How a Small Helical Binder Meets a Fido Domain

Let's start with the surface our binder covers. It is mostly helical, and it mixes two characters: oily patches of leucine, valine, methionine and phenylalanine, and charged residues of both signs. The target is a Fido domain-containing protein from Chloroflexota, and the binder is an 89-residue minibinder. Everything here, structures and binding effects alike, comes from computer modelling and not from laboratory measurement.

The target sequence: MSVEAGLSLAAVIVMHEMLLERFGGMPGITEQGFGKLDAALAAPEHSIFGEDLYPDITSKAAILFWGLVRAHALTDGNKRVALVALLHMLERNGLRIAAADDELFDFVMAASDDMPGEAVRAWIAEHLLPEHA

The starting binder: MSEKEKKNLAFALKIFKQLLEEIVSSEERREKAMEAGRELLEEAISASSDITLDELVHILLQYAKKNFPGELENPEFMKFIEDGEVNPN

Backbone model:
Amino acid sequence: MSVEAGLSLAAVIVMHEMLLERFGGMPGITEQGFGKLDAALAAPEHSIFGEDLYPDITSKAAILFWGLVRAHALTDGNKRVALVALLHMLERNGLRIAAADDELFDFVMAASDDMPGEAVRAWIAEHLLPEHA
Amino acid sequence: MSEKEKKNLAFALKIFKQLLEEIVSSEERREKAMEAGRELLEEAISASSDITLDELVHILLQYAKKNFPGELENPEFMKFIEDGEVNPN
Repeated sequence: MSVEAGLSLAAVIVMHEMLLERFGGMPGITEQGFGKLDAALAAPEHSIFGEDLYPDITSKAAILFWGLVRAHALTDGNKRVALVALLHMLERNGLRIAAADDELFDFVMAASDDMPGEAVRAWIAEHLLPEHA
Repeated sequence: MSEKEKKNLAFALKIFKQLLEEIVSSEERREKAMEAGRELLEEAISASSDITLDELVHILLQYAKKNFPGELENPEFMKFIEDGEVNPN
């Protein structure tokens, strides 16, 4: 299934609003933040000369998550939005993250801090399971 | 209105159209919402020379929350919000 059909800029904006309602935080998307969100959401489907830069679901999920978590597009909730977007994309593709809650938390914190993109992809790959397993 | 205000208006309405296509199945309801949304944004721009794109988008989100309550929640990603969390501070 194509992952680009699963999450739009409008959906991310709604997701931000809902996360603020549940967990609090300062609302807002920065002026440059709208473009950064657009770029992060478009990245999984990038191609060059007709070849997908991110040909498999793991690579697509990784670049989406890494792009969102590091874009700093939102006043608050960048990590939460990135995580929910990741889990949503994986579920639409029949996959889930298999990790303990504290392990997932540590991953998201590290990815937000300075984890390289390839390390993000590798972590996701190591923790993927089919949704129905 | 200024060129920046025109660009912000167009961008906010593009986001709103995308939202309505995802949550409202009736084309007639979407068209009415788009017209109402445009009027709200034009009024807001007329009332404030400093209104930001974020504020315009917020106006449209409030309209959608009032007029399409339940339709805004996406059950697929809401379960991740309710079950999992990251609290960065």

In the starting model, three parts of the binder do most of the work. On helix 1, Phe11 and Ile15 lie against the target's Leu9 and Phe34, while Gln18 and Glu22 make hydrogen bonds. On helix 3, Asp54 holds the backbone of the target's Ile29, and Lys65 forms salt bridges with Glu17 and Glu21. On helix 5, Phe77, Phe80 and Ile81 cover an oily stretch around Met15, Val84 and Leu87. Leu72, on helix 4, touches Val14. Each design below changes the working design, which is simply the best one so far.

We begin on helix 1. Trying Phe11Ile, binding to the target holds steady, per the model, and the working design stays as it is. Phe11 rests on the target's Leu9 and Phe34; Ile11 keeps no lasting contact with either. The smaller side chain probably reaches less far, yet the prediction hardly registers the loss.

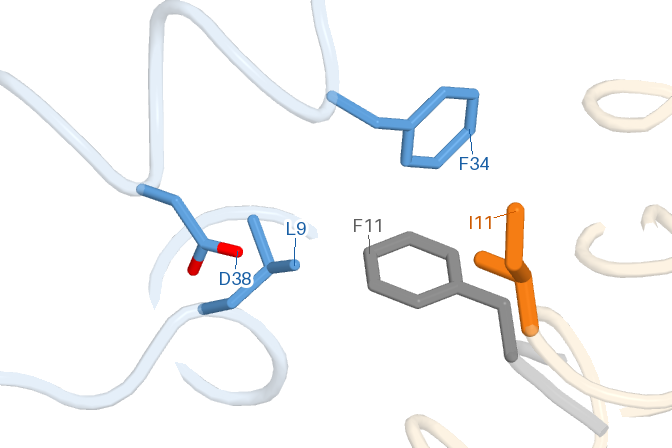
Close-up of Phe11Ile, with the old side chain in gray, the new one in orange and the target's Leu9, Phe34 and Asp38 in blue. These views use one predicted model apiece and draw its polar contacts as dashes; the description keeps to bonds found in a majority of the models.

Now the loop after helix 5. For the binder in complex with the target, the Val86Ser variant is predicted to be an affinity-neutral change, so it isn't carried forward. Val86 sits against the target's Leu83, and the small, polar serine gives that contact up. Elsewhere, Ile81 picks up the target's Phe23, which may help to offset the loss.

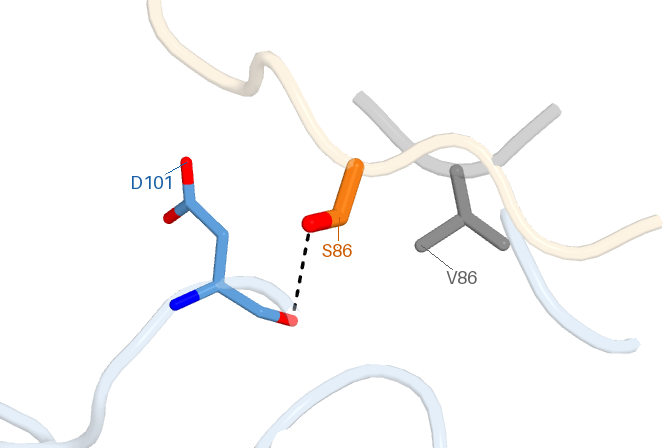
Close-up of Val86Ser, with the old binder laid onto the new pose and the target's Asp101 drawn.

The next design carries two substitutions, Leu72Ile and Phe77Leu. Here's the takeaway for the pair: predicted binding holds steady, and the working design is unchanged. Ile72 still touches the target's Val14. Leu77 keeps Met15 and His88 but loses Val84. All the new side chains are still oily, which probably explains why so little changes.

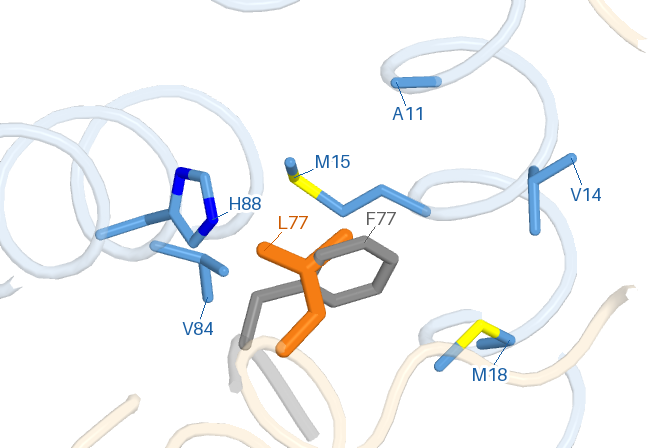
Close-up of Phe77Leu, with the target's Ala11, Val14, Met15, Met18, Val84 and His88 drawn.

Back to the loop, with Asn87Asp. Predicted binding holds steady here too, and Asn87 stays. The asparagine makes a hydrogen bond to the target's Arg80. The aspartate only grazes Arg80 and Phe105, although its negative charge could in principle suit an arginine. The contacts don't say why the exchange comes out even.

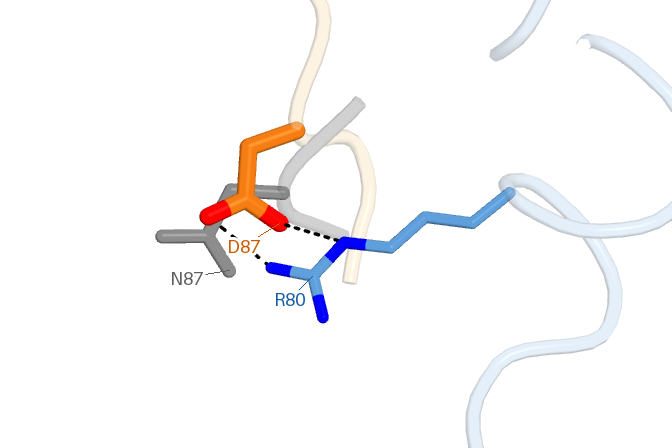
Close-up of Asn87Asp, with the target's Arg80 drawn.

What about a charge on helix 4? The Leu72Glu variant is, by prediction, a strongly affinity-reducing change, and it is set aside. Leu72 touches the target's Val14; Glu72 holds nothing steadily. A charged group is likely a poor match for that oily neighbor. Asp54 also loses its hold on Gly28 and Ile29, which the substitution itself doesn't obviously explain.

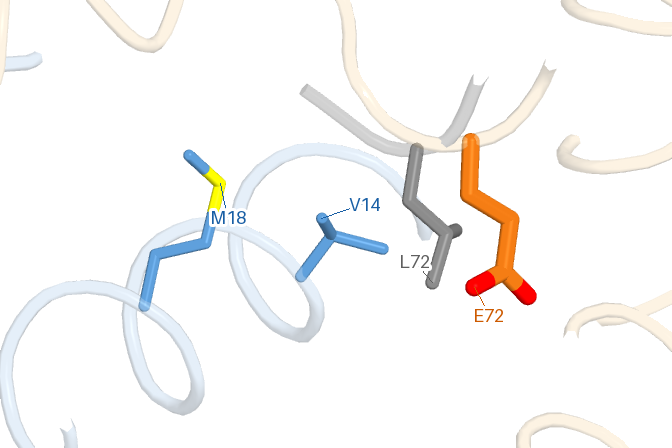
Close-up of Leu72Glu, with the target's Val14 and Met18 drawn.

We return to position 11, this time with Phe11Lys. Here's the takeaway: binding improves, as modelled, and Lys11 joins the working design. The contacts with Leu9 and Phe34 go, and a salt bridge to the target's Asp38 takes their place. Opposite charges attract, so this is a plausible source of the gain.

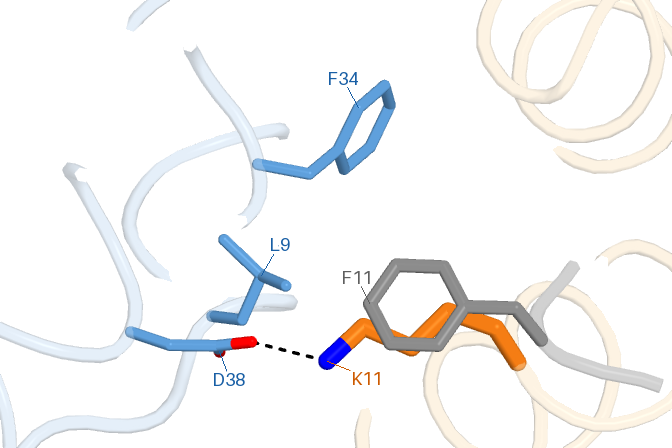
Close-up of Phe11Lys, with the target's Leu9, Phe34 and Asp38 drawn.

Another pair follows: Gln18Asp on helix 1 and Phe80Leu on helix 5. Binding holds steady, per the model, and neither is kept. Gln18 touches the target's Ser8 in the working design, while Asp18 only brushes Ala10. Leu80 keeps Leu87 and His88 but drops Glu91, as a smaller side chain might. Since the two come together, we can't tell whether one masks the other.

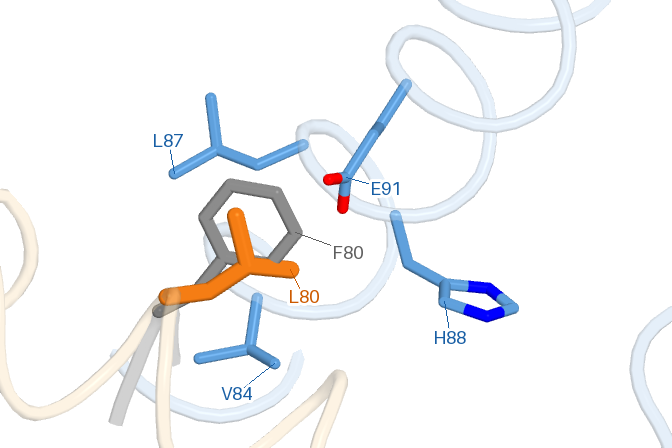
Close-up of Phe80Leu, with the target's Val84, Leu87, His88 and Glu91 drawn.

Next comes the binder's last residue. The Asn89Tyr variant is an affinity-neutral change, as predicted, and the working design stands. Asn89 has only marginal contact with Lys79 and Arg80, whereas Tyr89 lies against the target's Arg80, Leu83, Phe105 and Val108. Meanwhile Leu72 loses Val14, and Phe77 and Ile81 both lose Val84. Those losses may cancel what the ring gains.

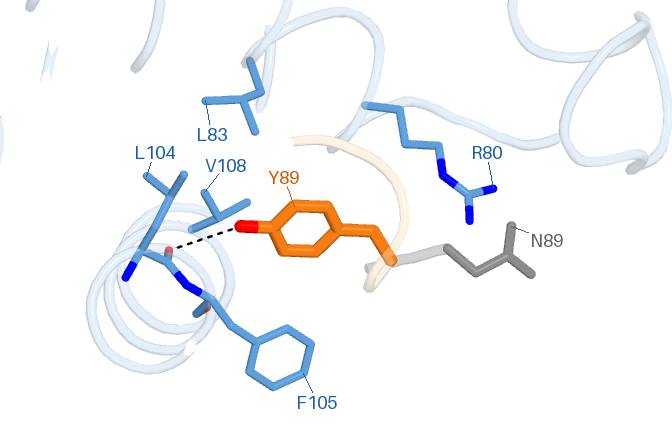
Close-up of Asn89Tyr, with the target's Arg80, Leu83, Leu104, Phe105 and Val108 drawn.

One residue back, we have Pro88Leu. The takeaway: binding improves in the prediction, and Leu88 is carried forward. Pro88 already touches the target's Phe105 and Val108. Leu88 keeps both and adds Lys79 and Arg80. A longer oily side chain probably covers more of this patch.

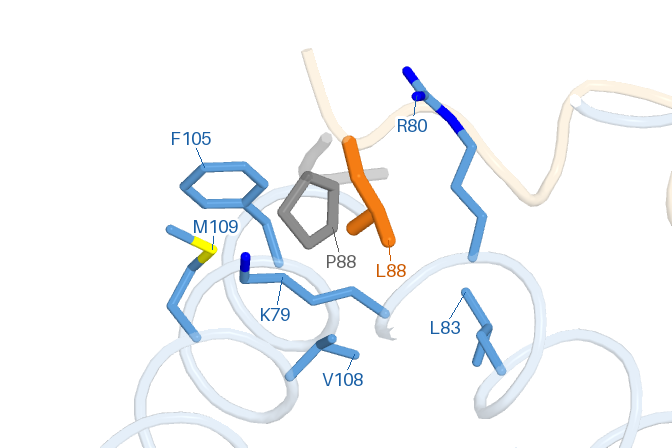
Close-up of Pro88Leu, with the target's Lys79, Arg80, Leu83, Phe105, Val108 and Met109 drawn.

Now Leu72Met together with Glu82Asp. With both in place, binding drops, per the model, and the working design keeps Leu72 and Glu82. Met72 holds Val14 but loses Met18. Asp82 gains a salt bridge with the target's Arg22, in place of a hydrogen bond from the backbone of Glu82. The backbones of Ile81 and Val86 also lose hydrogen bonds, to Arg22 and Arg80. Those losses may outweigh the new salt bridge, but the pair can't be split.

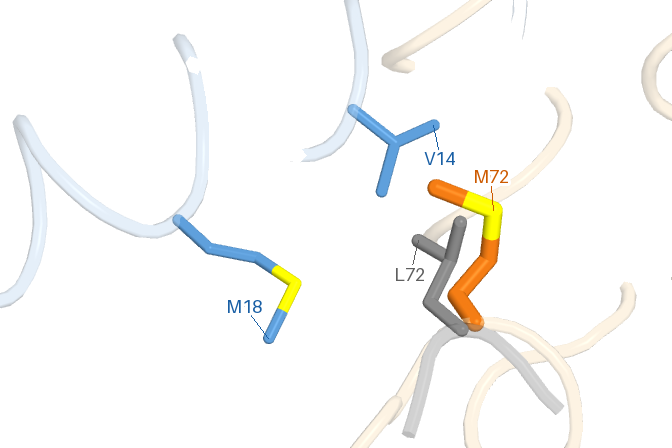
Close-up of Leu72Met, with the target's Val14 and Met18 drawn.

Gln18Phe and Asn89His arrive together next. In complex with the target, this variant is predicted to be strongly affinity-reducing, and both are dropped. Phe18 loses Ser8 and only skims Ala10, while His89 gains Phe105. Trading a polar side chain for an oily ring beside Ser8 may be the costly part, but nothing here tests it alone.

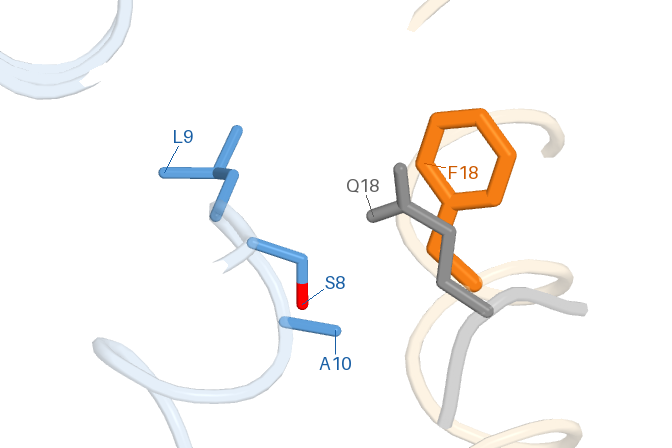
Close-up of Gln18Phe, with the target's Ser8, Leu9 and Ala10 drawn.

Over to helix 3, and Asp54Phe. The takeaway is that binding deteriorates badly, by prediction, so Asp54 stays. Phe54 actually touches more of the target: His16, Pro27, Gly28, Ile29 and Phe34. What it can't do is make the aspartate's hydrogen bond to the backbone of Ile29. Losing that polar contact probably matters more than the extra oily surface.

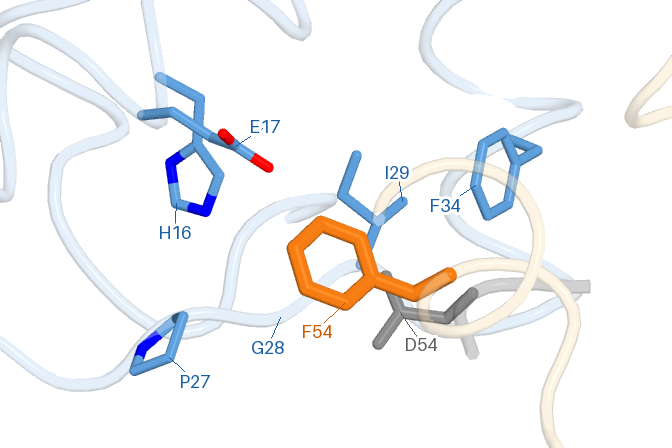
Close-up of Asp54Phe, with the target's His16, Glu17, Pro27, Gly28, Ile29 and Phe34 drawn.

Consider Leu19Tyr with Leu53Phe. Binding drops sharply, per the model, and the working design is untouched. Tyr19 gains contact with the target's Ile13 and Val14, and Phe53 keeps Phe34. But nearby Ile15 loses Ala10, Ile13 and Phe34 altogether. Larger side chains may be crowding it out, though we can't say which of the two is responsible.

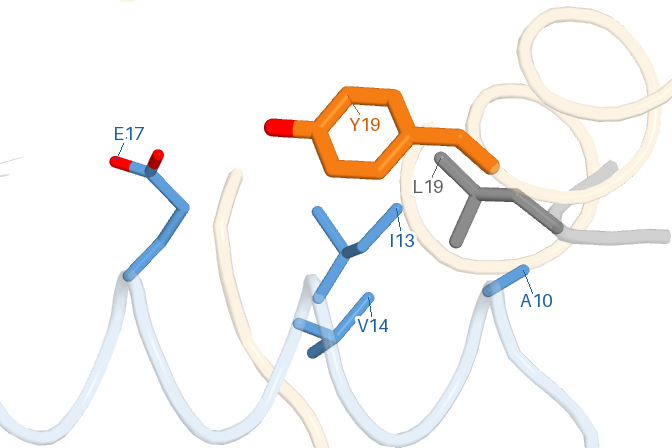
Close-up of Leu19Tyr, with the target's Ala10, Ile13, Val14 and Glu17 drawn.

On helix 5, we look at Glu76Leu. This variant is an affinity-neutral change, as modelled, and Glu76 remains. In the working design Glu76 sits near the target's Glu91, like charge facing like. Leu76 removes that clash of charges and rests on His88 and Glu91. Against this, the backbone of Ile81 loses its hydrogen bond to Arg22, which may even things out.

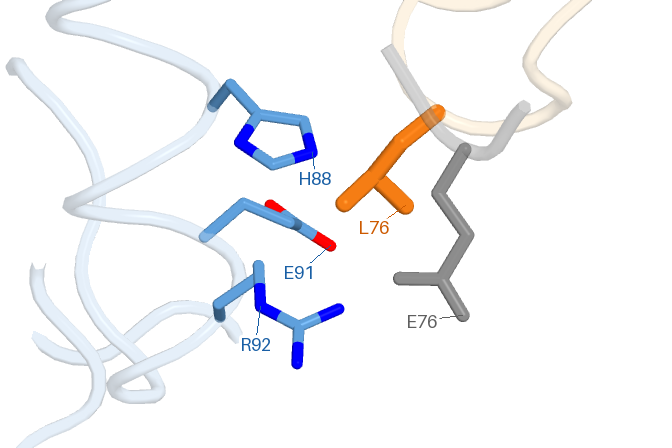
Close-up of Glu76Leu, with the target's His88, Glu91 and Arg92 drawn.

The binder's end comes up again with Asn89Lys. The takeaway is that predicted binding holds steady, and Asn89 stays. The asparagine has only a slight contact with the target's Arg80, and Lys89 has no lasting one. With so little there to begin with, there is probably little to lose.

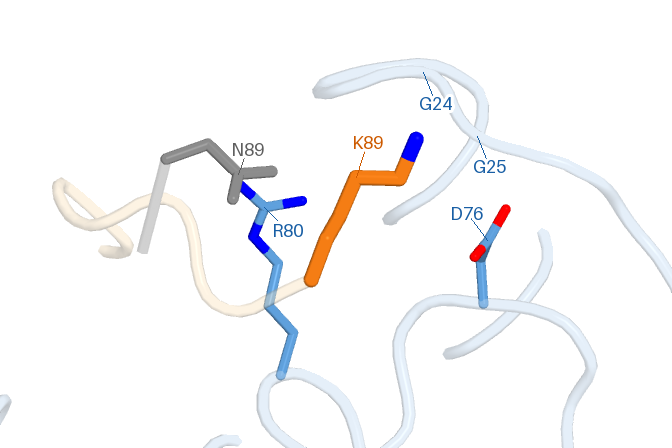
Close-up of Asn89Lys, with the old binder laid onto the new pose and the target's Gly24, Gly25, Asp76 and Arg80 drawn.

Next, Phe80Trp and Glu85Arg as a pair. Binding rises, per the model, and both enter the working design. Phe80 lies on Leu87, His88 and Glu91. Trp80 instead covers the target's Leu7, Ala11, Met15 and Val84, and makes a hydrogen bond to His88. Arg85 has only loose contact, near Phe23 and Arg80. The tryptophan's large ring, which can also hydrogen-bond, is the likelier contributor, but the two are never separated.

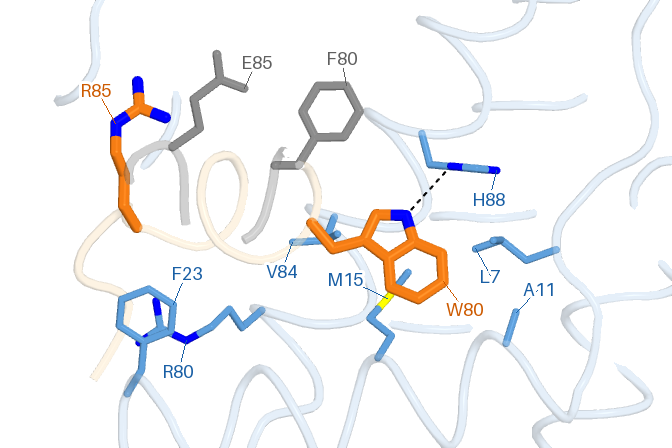
Close-up of Phe80Trp and Glu85Arg, with the target's Leu7, Ala11, Met15, Phe23, Arg80, Val84 and His88 drawn.

And position 19 once more, with Leu19Phe alone. The model calls it a strongly affinity-reducing change, and Leu19 is retained. Phe19 still touches Val14, just as the leucine does. However, Gln18 loses its hydrogen bond to the backbone of Ala10, and Trp80 lets go of Leu7 and Ala11. The bulkier ring may be disturbing its neighbors.

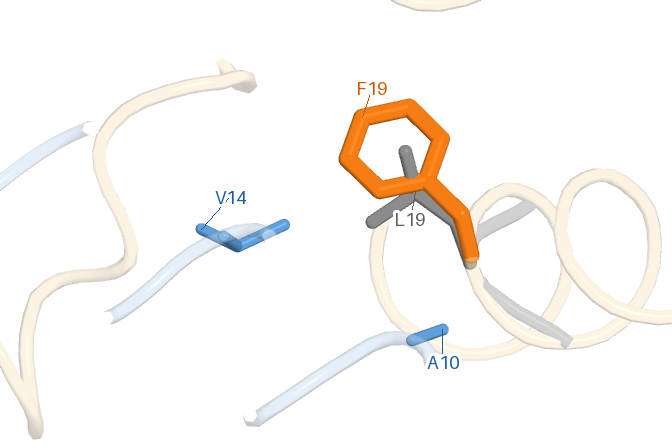
Close-up of Leu19Phe, with the target's Ala10 and Val14 drawn.

So the best design overall carries Phe11Lys, Phe80Trp, Glu85Arg and Pro88Leu, and it is predicted to bind far better than the start.

Its sequence: MSEKEKKNLAKALKIFKQLLEEIVSSEERREKAMEAGRELLEEAISASSDITLDELVHILLQYAKKNFPGELENPEFMKWIEDGRVNLN

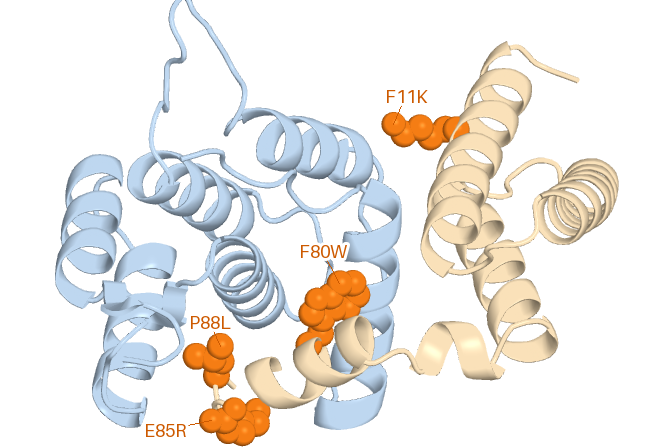
The whole final complex, with the target in pale blue, the binder in pale orange, and the side chains that differ from the start shown as orange spheres.

What does this target want from a binder, then? On helix 1, the predictions favor a positive charge at position 11, facing Asp38; isoleucine there merely matches phenylalanine. They favor leucine at 19, where phenylalanine alone is costly and tyrosine fares badly in company. Polar Gln18 looks worth keeping: phenylalanine appears only in a much weaker pair, and aspartate only in a neutral one.

On helix 3, keep the aspartate at 54 for the backbone of Ile29; extra oily contact doesn't make up for it. At 72, stay oily and avoid charge. Isoleucine is tolerated alongside Phe77Leu, while methionine appears only in a weaker pair.

On helix 5, a large aromatic at 80 looks favorable, with tryptophan the best seen, though Arg85 shares that credit. At 88, leucine suits the patch around Phe105 and Val108. Positions 76, 86 and 87 tolerate the single changes tried, and 89 accepts tyrosine or lysine without gain.

The broader lesson is to match charge with opposite charge, oil with oil, and to be wary of bulk where neighbors already fit. More contacts don't always mean stronger predicted binding.